Mutational analysis of a nanobody against a DUF3261 domain-containing protein from Bowmanella

The surface covered by the nanobody consisted of several β-strands of the Bowmanella DUF3261 protein, an adjoining loop and the C-terminal tail. It mixed nonpolar side chains with polar and acidic ones. Every structure and outcome described here came from computation, and no binding was measured.

Target sequence: MTRHVVLTDNTNYVLQPPPDNLIGEGRLEQLQVTSAEGSHSLLLQTEYDGHSLQMSGLAPSGVSLFDLSWHAQQGYQIQQNLPMPGFDIGKILAYYQLSAWPVSLVSKGLLGEARLEQAGAERVVKLADESLFRLTSEGNIRRFVHLRDKYQIEIRLLEQWQLHE

Starting nanobody sequence: EVQLVESGGGTVQPGGSLRLSCEVSGTISAIFIMGWDRQAPGKQRELVATILVGDRLKYADSVKGRFAISRDKDKNTVYLEMNNLKPEDTAVYYCDVIASDARTGLIERSWGQGTQVTVSS

Computed backbone of the complex, before any changes:
Amino acid sequence: MTRHVVLTDNTNYVLQPPPDNLIGEGRLEQLQVTSAEGSHSLLLQTEYDGHSLQMSGLAPSGVSLFDLSWHAQQGYQIQQNLPMPGFDIGKILAYYQLSAWPVSLVSKGLLGEARLEQAGAERVVKLADESLFRLTSEGNIRRFVHLRDKYQIEIRLLEQWQLHE
Amino acid sequence: EVQLVESGGGTVQPGGSLRLSCEVSGTISAIFIMGWDRQAPGKQRELVATILVGDRLKYADSVKGRFAISRDKDKNTVYLEMNNLKPEDTAVYYCDVIASDARTGLIERSWGQGTQVTVSS
């Protein structure tokens, strides 16, 4: 199933299949969202064996918030286990992809006139002369800034492992 | 703040057994990962065994079938049962956890001070 995500007015993103460079990887990451209204954290565990991608989202209390999977024939399947007011799992996944997956792949997901530009460790999604999103990567930390809505997401790598042998 | 207290290390002969324990305490909301790493003299630290989210177990190839990791969720304690020990298992064994702080909600990794395991005749 192709999954369309509205990032902001007139800017949509199509979730992309996992890239080959993630095959065999497991990751545990903390995602932190910060806005004028406060800060929220959740834990993401992601595993991709080349056939299926699995991601679990947990609250800091340990309670399961959502589970999602990707398979080539079925696309993304998302199960929300608890209410997440003010959050969209699709948007979380879109920002996750845009911040770290190969530019050539995620650029295919931007629909319409928005364009992704990369200079070094910084990515900028632009619509004409307006910067919509800024994405940076430094060490174990990736950041996504939503310029119109004035919030940011920080994704910190806590652990990684290999799935096979 | 999280504190980890390891115990159970020592000296054994080849083929012997040891059980390591690590008790986790402090201002903890949830523990997501518990595990053991080791470091032999002159070598890099390596993963030995880990209990991942969802209680899935992961072992280094060198210890599969000989070591067993387990946890007691009521006591926030992780164990490593080490059987059929070999001289190459000689190392300092470190407990580690990934846990959330009850006051801040931040999720961080913490390590213990280590316990020495020596396998020699």
């Amino acid at each position: 199933m192709t999954r369309h995500v509205v990032l902001t007015d007139n800017t949509n993103y199509v979730l992309q299949p996992p890239p080959d460079n993630l095959i065999g990887e497991g990751r545990l990451e903390q995602l932190q969202v910060t806005s004028a209204e406060g800060s929220h954290s959740l834990l993401l565990q992601t595993e991709y064996d080349g056939h299926s991608l699995q991601m679990s989202g947990l609250a800091p209390s340990g309670v399961s918030l959502f589970d999602l999977s990707w398979h080539a024939q079925q696309g993304y399947q998302i199960q929300q286990n608890l209410p997440m007011p003010g959050f969209d799992i699709g948007k979380i996944l879109a920002y996750y992809q845009l911040s770290a997956w190969p530019v050539s792949l995620v650029s295919k997901g931007l629909l319409g006139e928005a364009r992704l530009e990369q200079a070094g460790a910084e990515r900028v999604v632009k619509l004409a002369d307006e910067s919509l999103f800024r994405l940076t990567s430094e060490g174990n930390i990736r950041r996504f800034v939503h310029l119109r809505d004035k919030y940011q997401i920080e994704i910190r790598l806590l652990e990684q492992w290999q799935l096979h042998e | 703040e999280v504190q980890l207290v390891e115990s159970g290390g020592g000296t054994v002969q080849p083929g012997g057994s040891l059980r390591l324990s690590c008790e986790v305490s402090g201002t903890i909301s949830a523990i997501f990962i518990m595990g053991w790493d080791r470091q032999a003299p002159g070598k890099q630290r390596e993963l030995v065994a880990t209990i991942l989210v969802g209680d899935r177990l992961k072992y280094a190839d060198s210890v599969k079938g000989r070591f067993a990791i387990s946890r007691d969720k009521d006591k926030n304690t992780v164990y490593l049962e080490m059987n059929n020990l070999k001289p190459e298992d000689t190392a300092v064994y470190y407990c580690d956890v990934i846990a959330s702080d009850a006051r801040t909600g931040l999720i961080e990794r913490s390590w213990g001070q280590g316990t020495q395991v020596t396998v020699s005749s």

Residues were numbered sequentially along each chain, without an antibody numbering scheme. The target's strands contributed L28, Q30, L43, Q45, E47, L58, L158, E159 and W161, among others, and its loop ran from A59 to G62. All mutations were made in the nanobody, and each variant was compared with the working design, the best obtained up to that point.

1. Mutating R to K at position 56 and K to Y at position 58, both in CDR2, left predicted affinity about the same. K56 preserved the salt bridge to target E47, while Y58 kept the contact with target W161 and added H164. In CDR3, however, I107 lost its contact with target L158 and its hydrogen bond to target Q30. Gains and losses may have cancelled, and the starting sequence remained the working design.

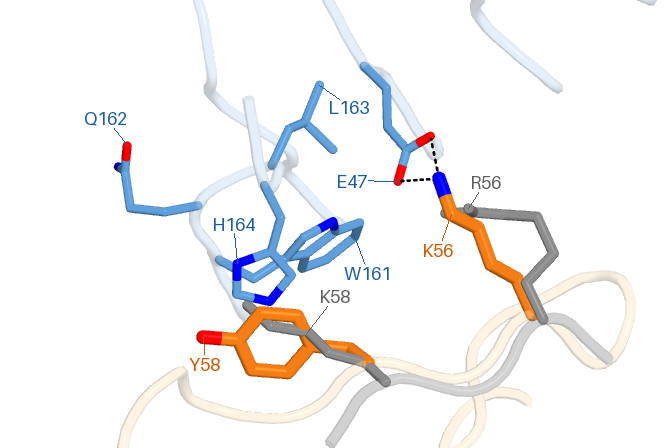
R to K at position 56 and K to Y at position 58 near target E47, W161 and H164, with old side chains in gray, new ones in orange and target residues in blue. Each close-up shows one of several predicted models, with close polar atoms joined by dashes; the discussion ignores those that don't recur across predictions.

2. With V to I at position 53 and R to M at position 56, the modelled interaction was essentially unchanged. V53 had packed against target Q45 and L58, with a backbone hydrogen bond to Q45; I53 lacked that bond and lay against target L28 and Q45. Uncharged M56 only grazed target E47 and W161, suggesting that the salt bridge was dispensable here. Neither mutation was kept.

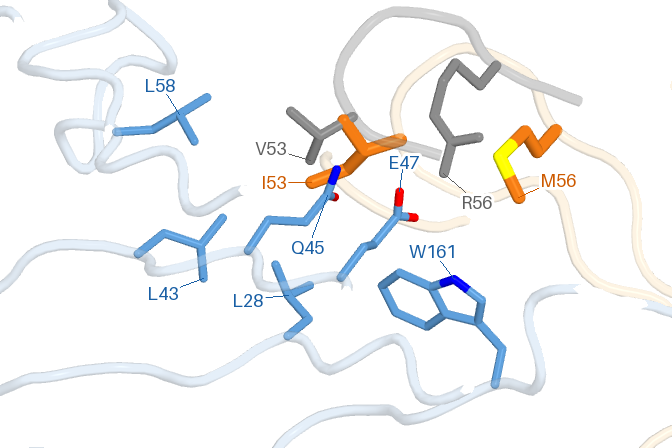
V to I at position 53 and R to M at position 56, with target L28, Q45, E47 and L58.

3. The combination of F to Y at position 32 in CDR1 and L to A at position 52 in CDR2 was computed to be strongly unfavorable. F32 had nestled among target L43, L58, P60 and G62, and L52 had rested on target W161. The variant could not be placed reliably and was discarded. A hydroxyl in a nonpolar site, a shortened contact with the tryptophan, or both could have been responsible.

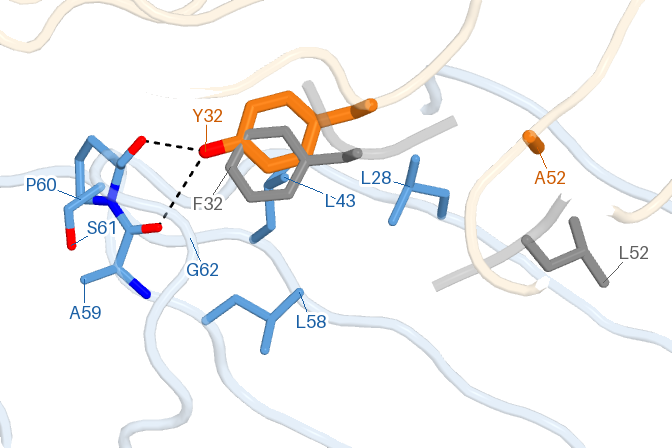
F to Y at position 32 and L to A at position 52, with target L43, L58, P60 and G62.

4. Changing F to Q at position 32 on its own made predicted binding much weaker. No dependable binding geometry emerged, and F32 was retained. An amide probably could not replace the broad nonpolar face that the ring had presented to the target's leucines and proline.

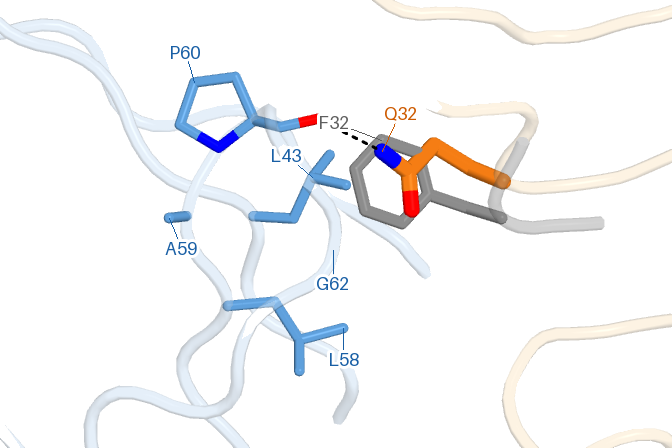
F to Q at position 32, beside target L43, L58, P60 and G62.

5. After S to G at position 29 in CDR1 and I to F at position 107 in CDR3, predicted affinity was higher. Position 29 barely reached the target loop before or after. F107 kept the backbone hydrogen bond to target Q30 and the packing on Q30 and L43, and exchanged target L158 for S41, L42, A59 and P60. This wider coverage was the likelier source of the gain, although the mutations were not separated. Both entered the working design, which now also placed its D96 near the like charge of target E159.

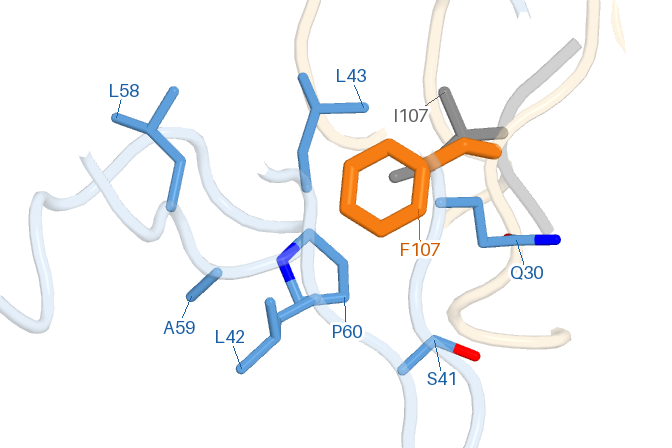
I to F at position 107, with target Q30, S41, L42, L43, A59 and P60.

6. The modelled interaction became much weaker with I to L at position 33 in CDR1 and F to L at position 107. I33 had packed on target L28, whereas L33 lay against the acidic target E159. L107 touched only target Q30 and L43 and lost the backbone hydrogen bond, and the nanobody's I98 also left target L28. Nonpolar packing had thus thinned at both sites, a plausible cause of the decline, and the pair was rejected.

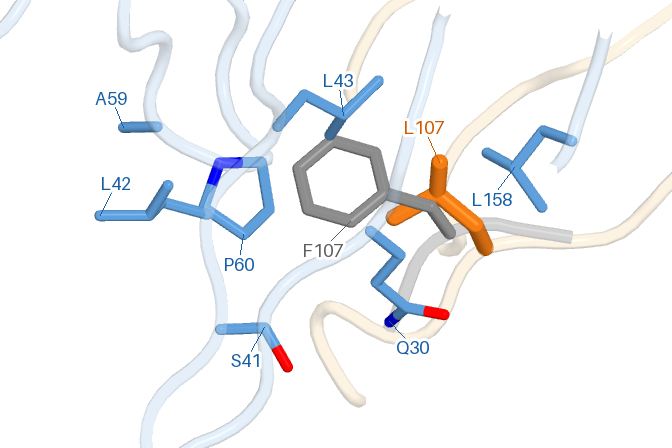
F to L at position 107, with target Q30, L43, A59 and P60.

7. Replacing S with G at position 100 in CDR3 was computed to be roughly neutral. The serine had packed on target P60 and hydrogen-bonded to its backbone, while glycine scarcely touched it. A new backbone-to-backbone hydrogen bond between the nanobody's A30 and the same proline may have compensated. S100 stayed in the working design.

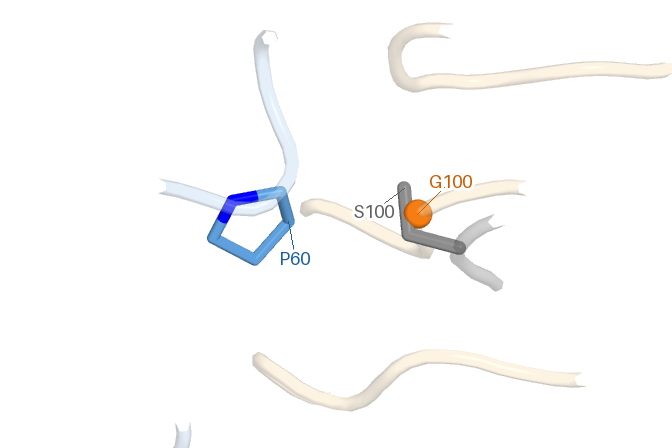
S to G at position 100, next to target P60.

8. A variant with A to L at position 30 in CDR1 and F to G at position 107 had far lower predicted affinity. A30 had only skirted the target loop, but F107 had spanned the surface from target Q30 to P60. Removing that side chain probably cost much of the packing, though crowding by the new leucine could not be excluded. The variant lacked a credible pose and was dropped.

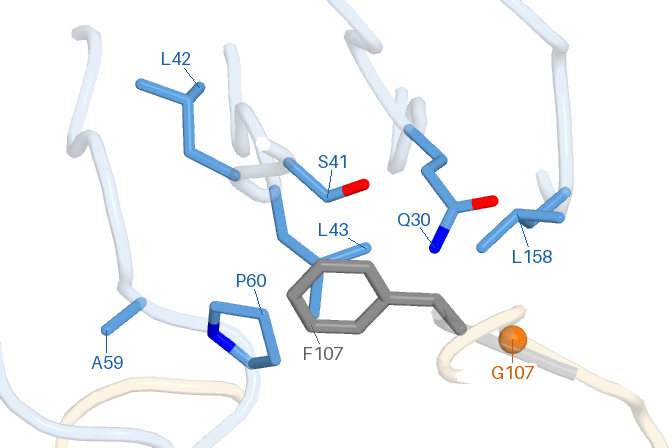
F to G at position 107, with target Q30, S41, L43 and P60.

9. The mutation F to D at position 32 was computed to be highly unfavorable. As with glutamine, the complex could not be modelled with confidence, so F32 remained. Burying a short, charged side chain against target L43 and L58 would be expected to sacrifice both packing and hydration.

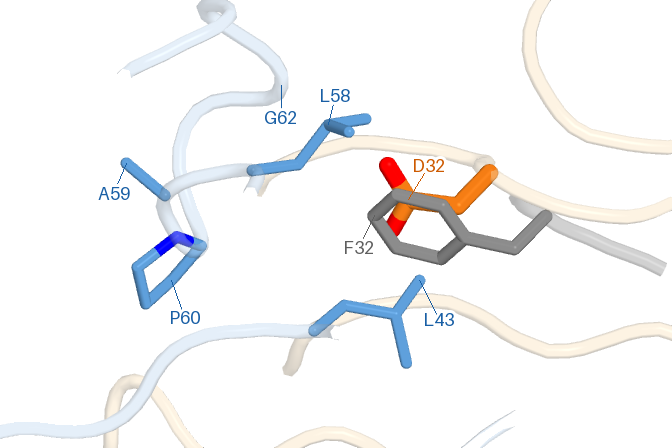
F to D at position 32, beside target L43, L58, P60 and G62.

10. Predicted binding was much weaker for F to W at position 107 together with R to Q at position 109, both in CDR3. R109 had formed a salt bridge with target E159 and a hydrogen bond to the backbone of target L158. Glutamine removed the positive charge, and tryptophan may have been too bulky for the phenylalanine's site. With no trustworthy pose, the two effects could not be distinguished, and neither mutation was adopted.

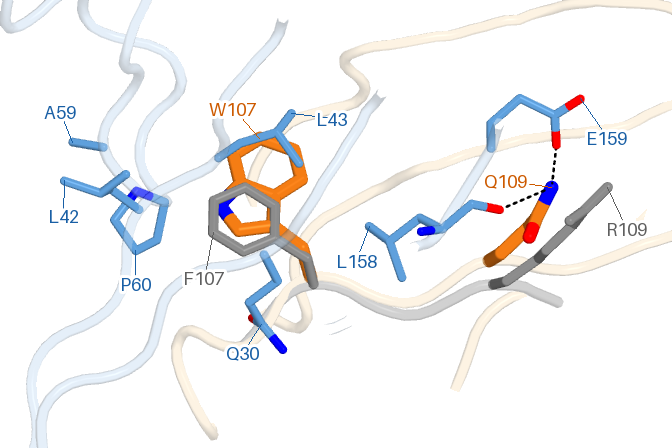
F to W at position 107 and R to Q at position 109, with target Q30, L43, L158 and E159.

11. Exchanging F for Y at position 107 made little difference to predicted affinity. Tyrosine reproduced the phenylalanine's contacts and added hydrogen bonds to the backbone of target L43 and L58. These bonds may only have repaid the cost of taking a hydroxyl out of water. The working design kept F107.

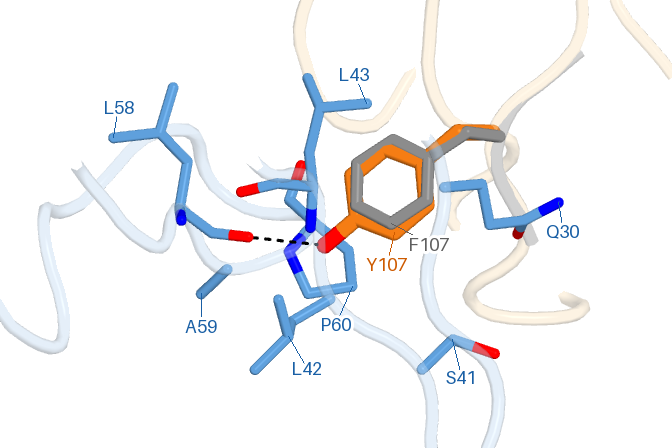
F to Y at position 107, with target Q30, L43, L58 and P60.

12. With G to L at position 29, the modelled interaction held steady. Leucine packed on target P60, which glycine had hardly reached, and the backbone of the nanobody's G105 gained a hydrogen bond to target S41. These additions brought no evident benefit, and the mutation was not carried forward.

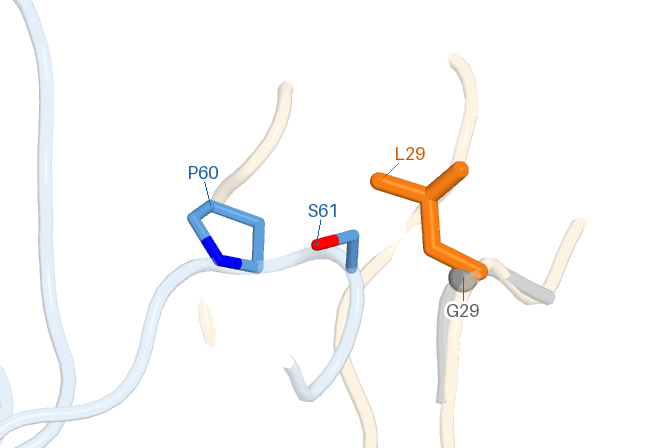
G to L at position 29, beside target P60 and S61.

13. Introducing G to F at position 29 and I to N at position 33 made predicted binding stronger. F29 lay against target P60 and S61, while N33 traded the isoleucine's packing on target L28 for a hydrogen bond to target E159. The nanobody's A30 also met target S61, and its G105 bonded to target S41. A ring suits a proline surface and an amide suits a carboxylate, so either mutation could have helped. Both joined the working design.

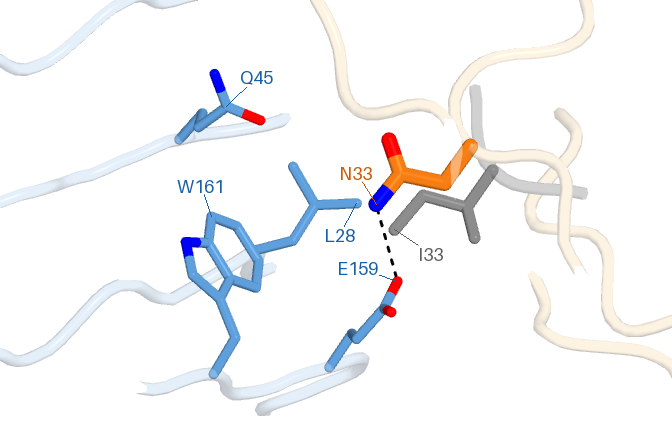
I to N at position 33, with target L28, Q45, E159 and W161.

14. Predicted affinity was lower after R to Y at position 56 and Y to L at position 59 in CDR2. Y56 gave up the salt bridge to target E47 and found no stable replacement, and position 59 had no lasting target contact in either form. Because the bridge had been lost without penalty in variant 2, the contacts did not fully explain this result. The pair was set aside.

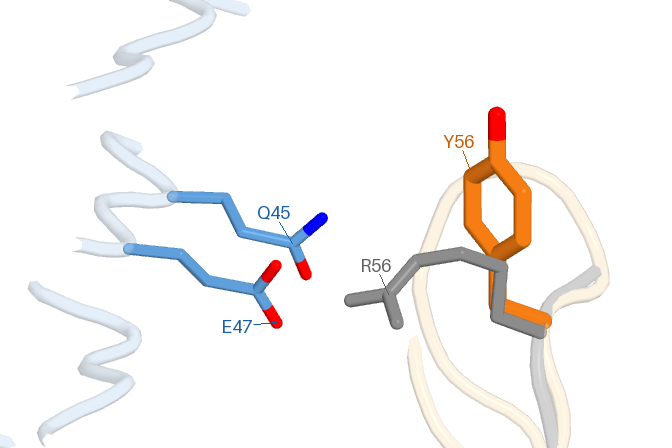
R to Y at position 56, near target Q45 and E47.

15. Combining A to D at position 30 with I to L at position 98 in CDR3 weakened the modelled interaction greatly. D30 kept the alanine's contact with target S61 and added G62, while L98 still touched target L28 and L158 but exchanged E159 for L43. The contacts offered no clear explanation, although a charge pressed against the loop or the altered branching at position 98 might have been costly. The working design was unchanged.

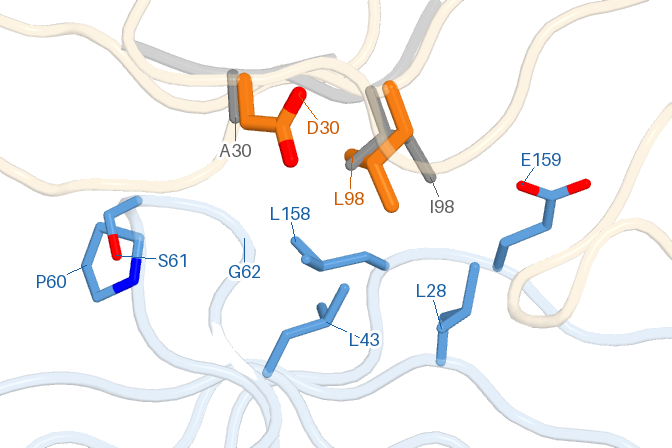
A to D at position 30 and I to L at position 98, with target L28, L43, S61, G62 and L158.

16. The single mutation I to V at position 98 was computed to be favorable. Isoleucine had touched target L28, L158 and E159, whereas valine touched only L28, so added contact could not account for the gain. The smaller side chain may have relieved crowding while preserving β-branching. V98 was taken into the working design.

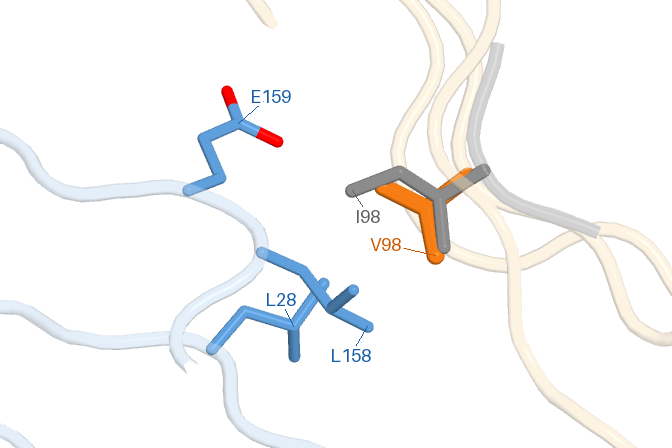
I to V at position 98, with target L28, L158 and E159.

17. For V to T at position 53 with F to L at position 107, predicted affinity was far lower. T53 still packed on target Q45 and L58 and hydrogen-bonded to Q45. L107 kept the backbone bond to target Q30 and reached L158, but lost target S41, L42, A59 and P60, and the nanobody's G105 no longer bonded to S41. The resemblance to variant 6 pointed to the missing ring, although the more polar threonine may have contributed. Both mutations were rejected.

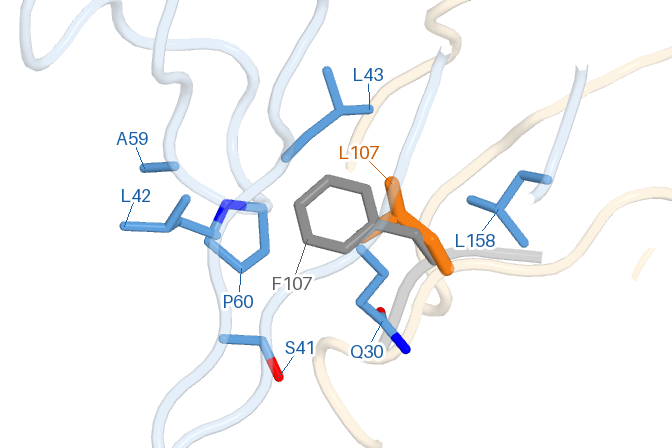
F to L at position 107, with target Q30, S41, L43, P60 and L158.

18. Substituting L with F at position 52 left predicted binding about where it had been. Both residues packed on target W161, but with phenylalanine the nanobody's F32 lost contact with target P60, and its V53 no longer packed on target Q45. The larger ring apparently offered no net advantage, and L52 was retained.

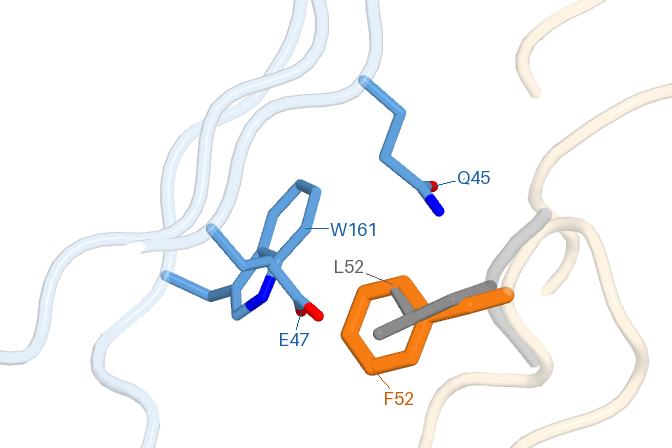
L to F at position 52, with target Q45, E47 and W161.

The best design overall was variant 16, which differed from the starting nanobody by F29, N33, V98 and F107. Its interface was modelled with confidence, and its predicted binding was much stronger than at the start.

Final nanobody sequence: EVQLVESGGGTVQPGGSLRLSCEVSGTIFAIFNMGWDRQAPGKQRELVATILVGDRLKYADSVKGRFAISRDKDKNTVYLEMNNLKPEDTAVYYCDVVASDARTGLFERSWGQGTQVTVSS

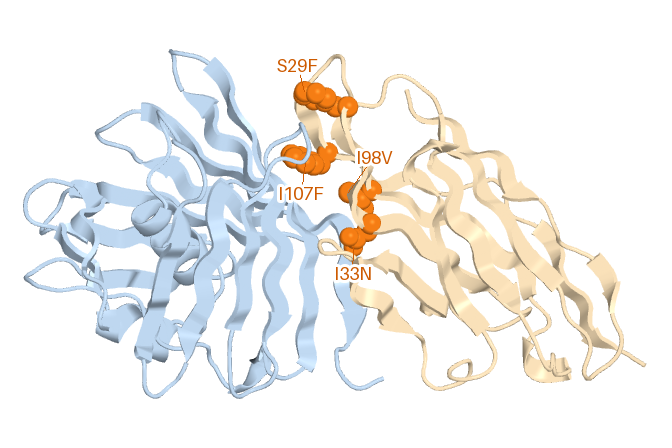
The final complex, with the target in pale blue, the nanobody in pale orange and side chains that differ from the start as orange spheres.

Taken together, the predictions favored aromatic rings on the patch formed by target L43, L58 and the loop around P60. Nanobody position 32 was best served by phenylalanine, and position 107 by phenylalanine or tyrosine. Valine was preferred at position 98, against target L28. The favored design also placed F29 on the target loop, N33 and R109 beside the acidic target E159, and V53 against target Q45 and L58, although their individual contributions were not isolated. Leucine or phenylalanine at position 52 covered target W161 about equally well, and the side chain at position 100 appeared dispensable.

The predictions argued most clearly against glutamine or aspartate at position 32. Leucine, glycine and tryptophan at position 107, tyrosine at 32 and larger residues at 30 were also suspect, though each was tested only alongside another mutation. Extra contacts or hydrogen bonds did not by themselves guarantee higher predicted affinity.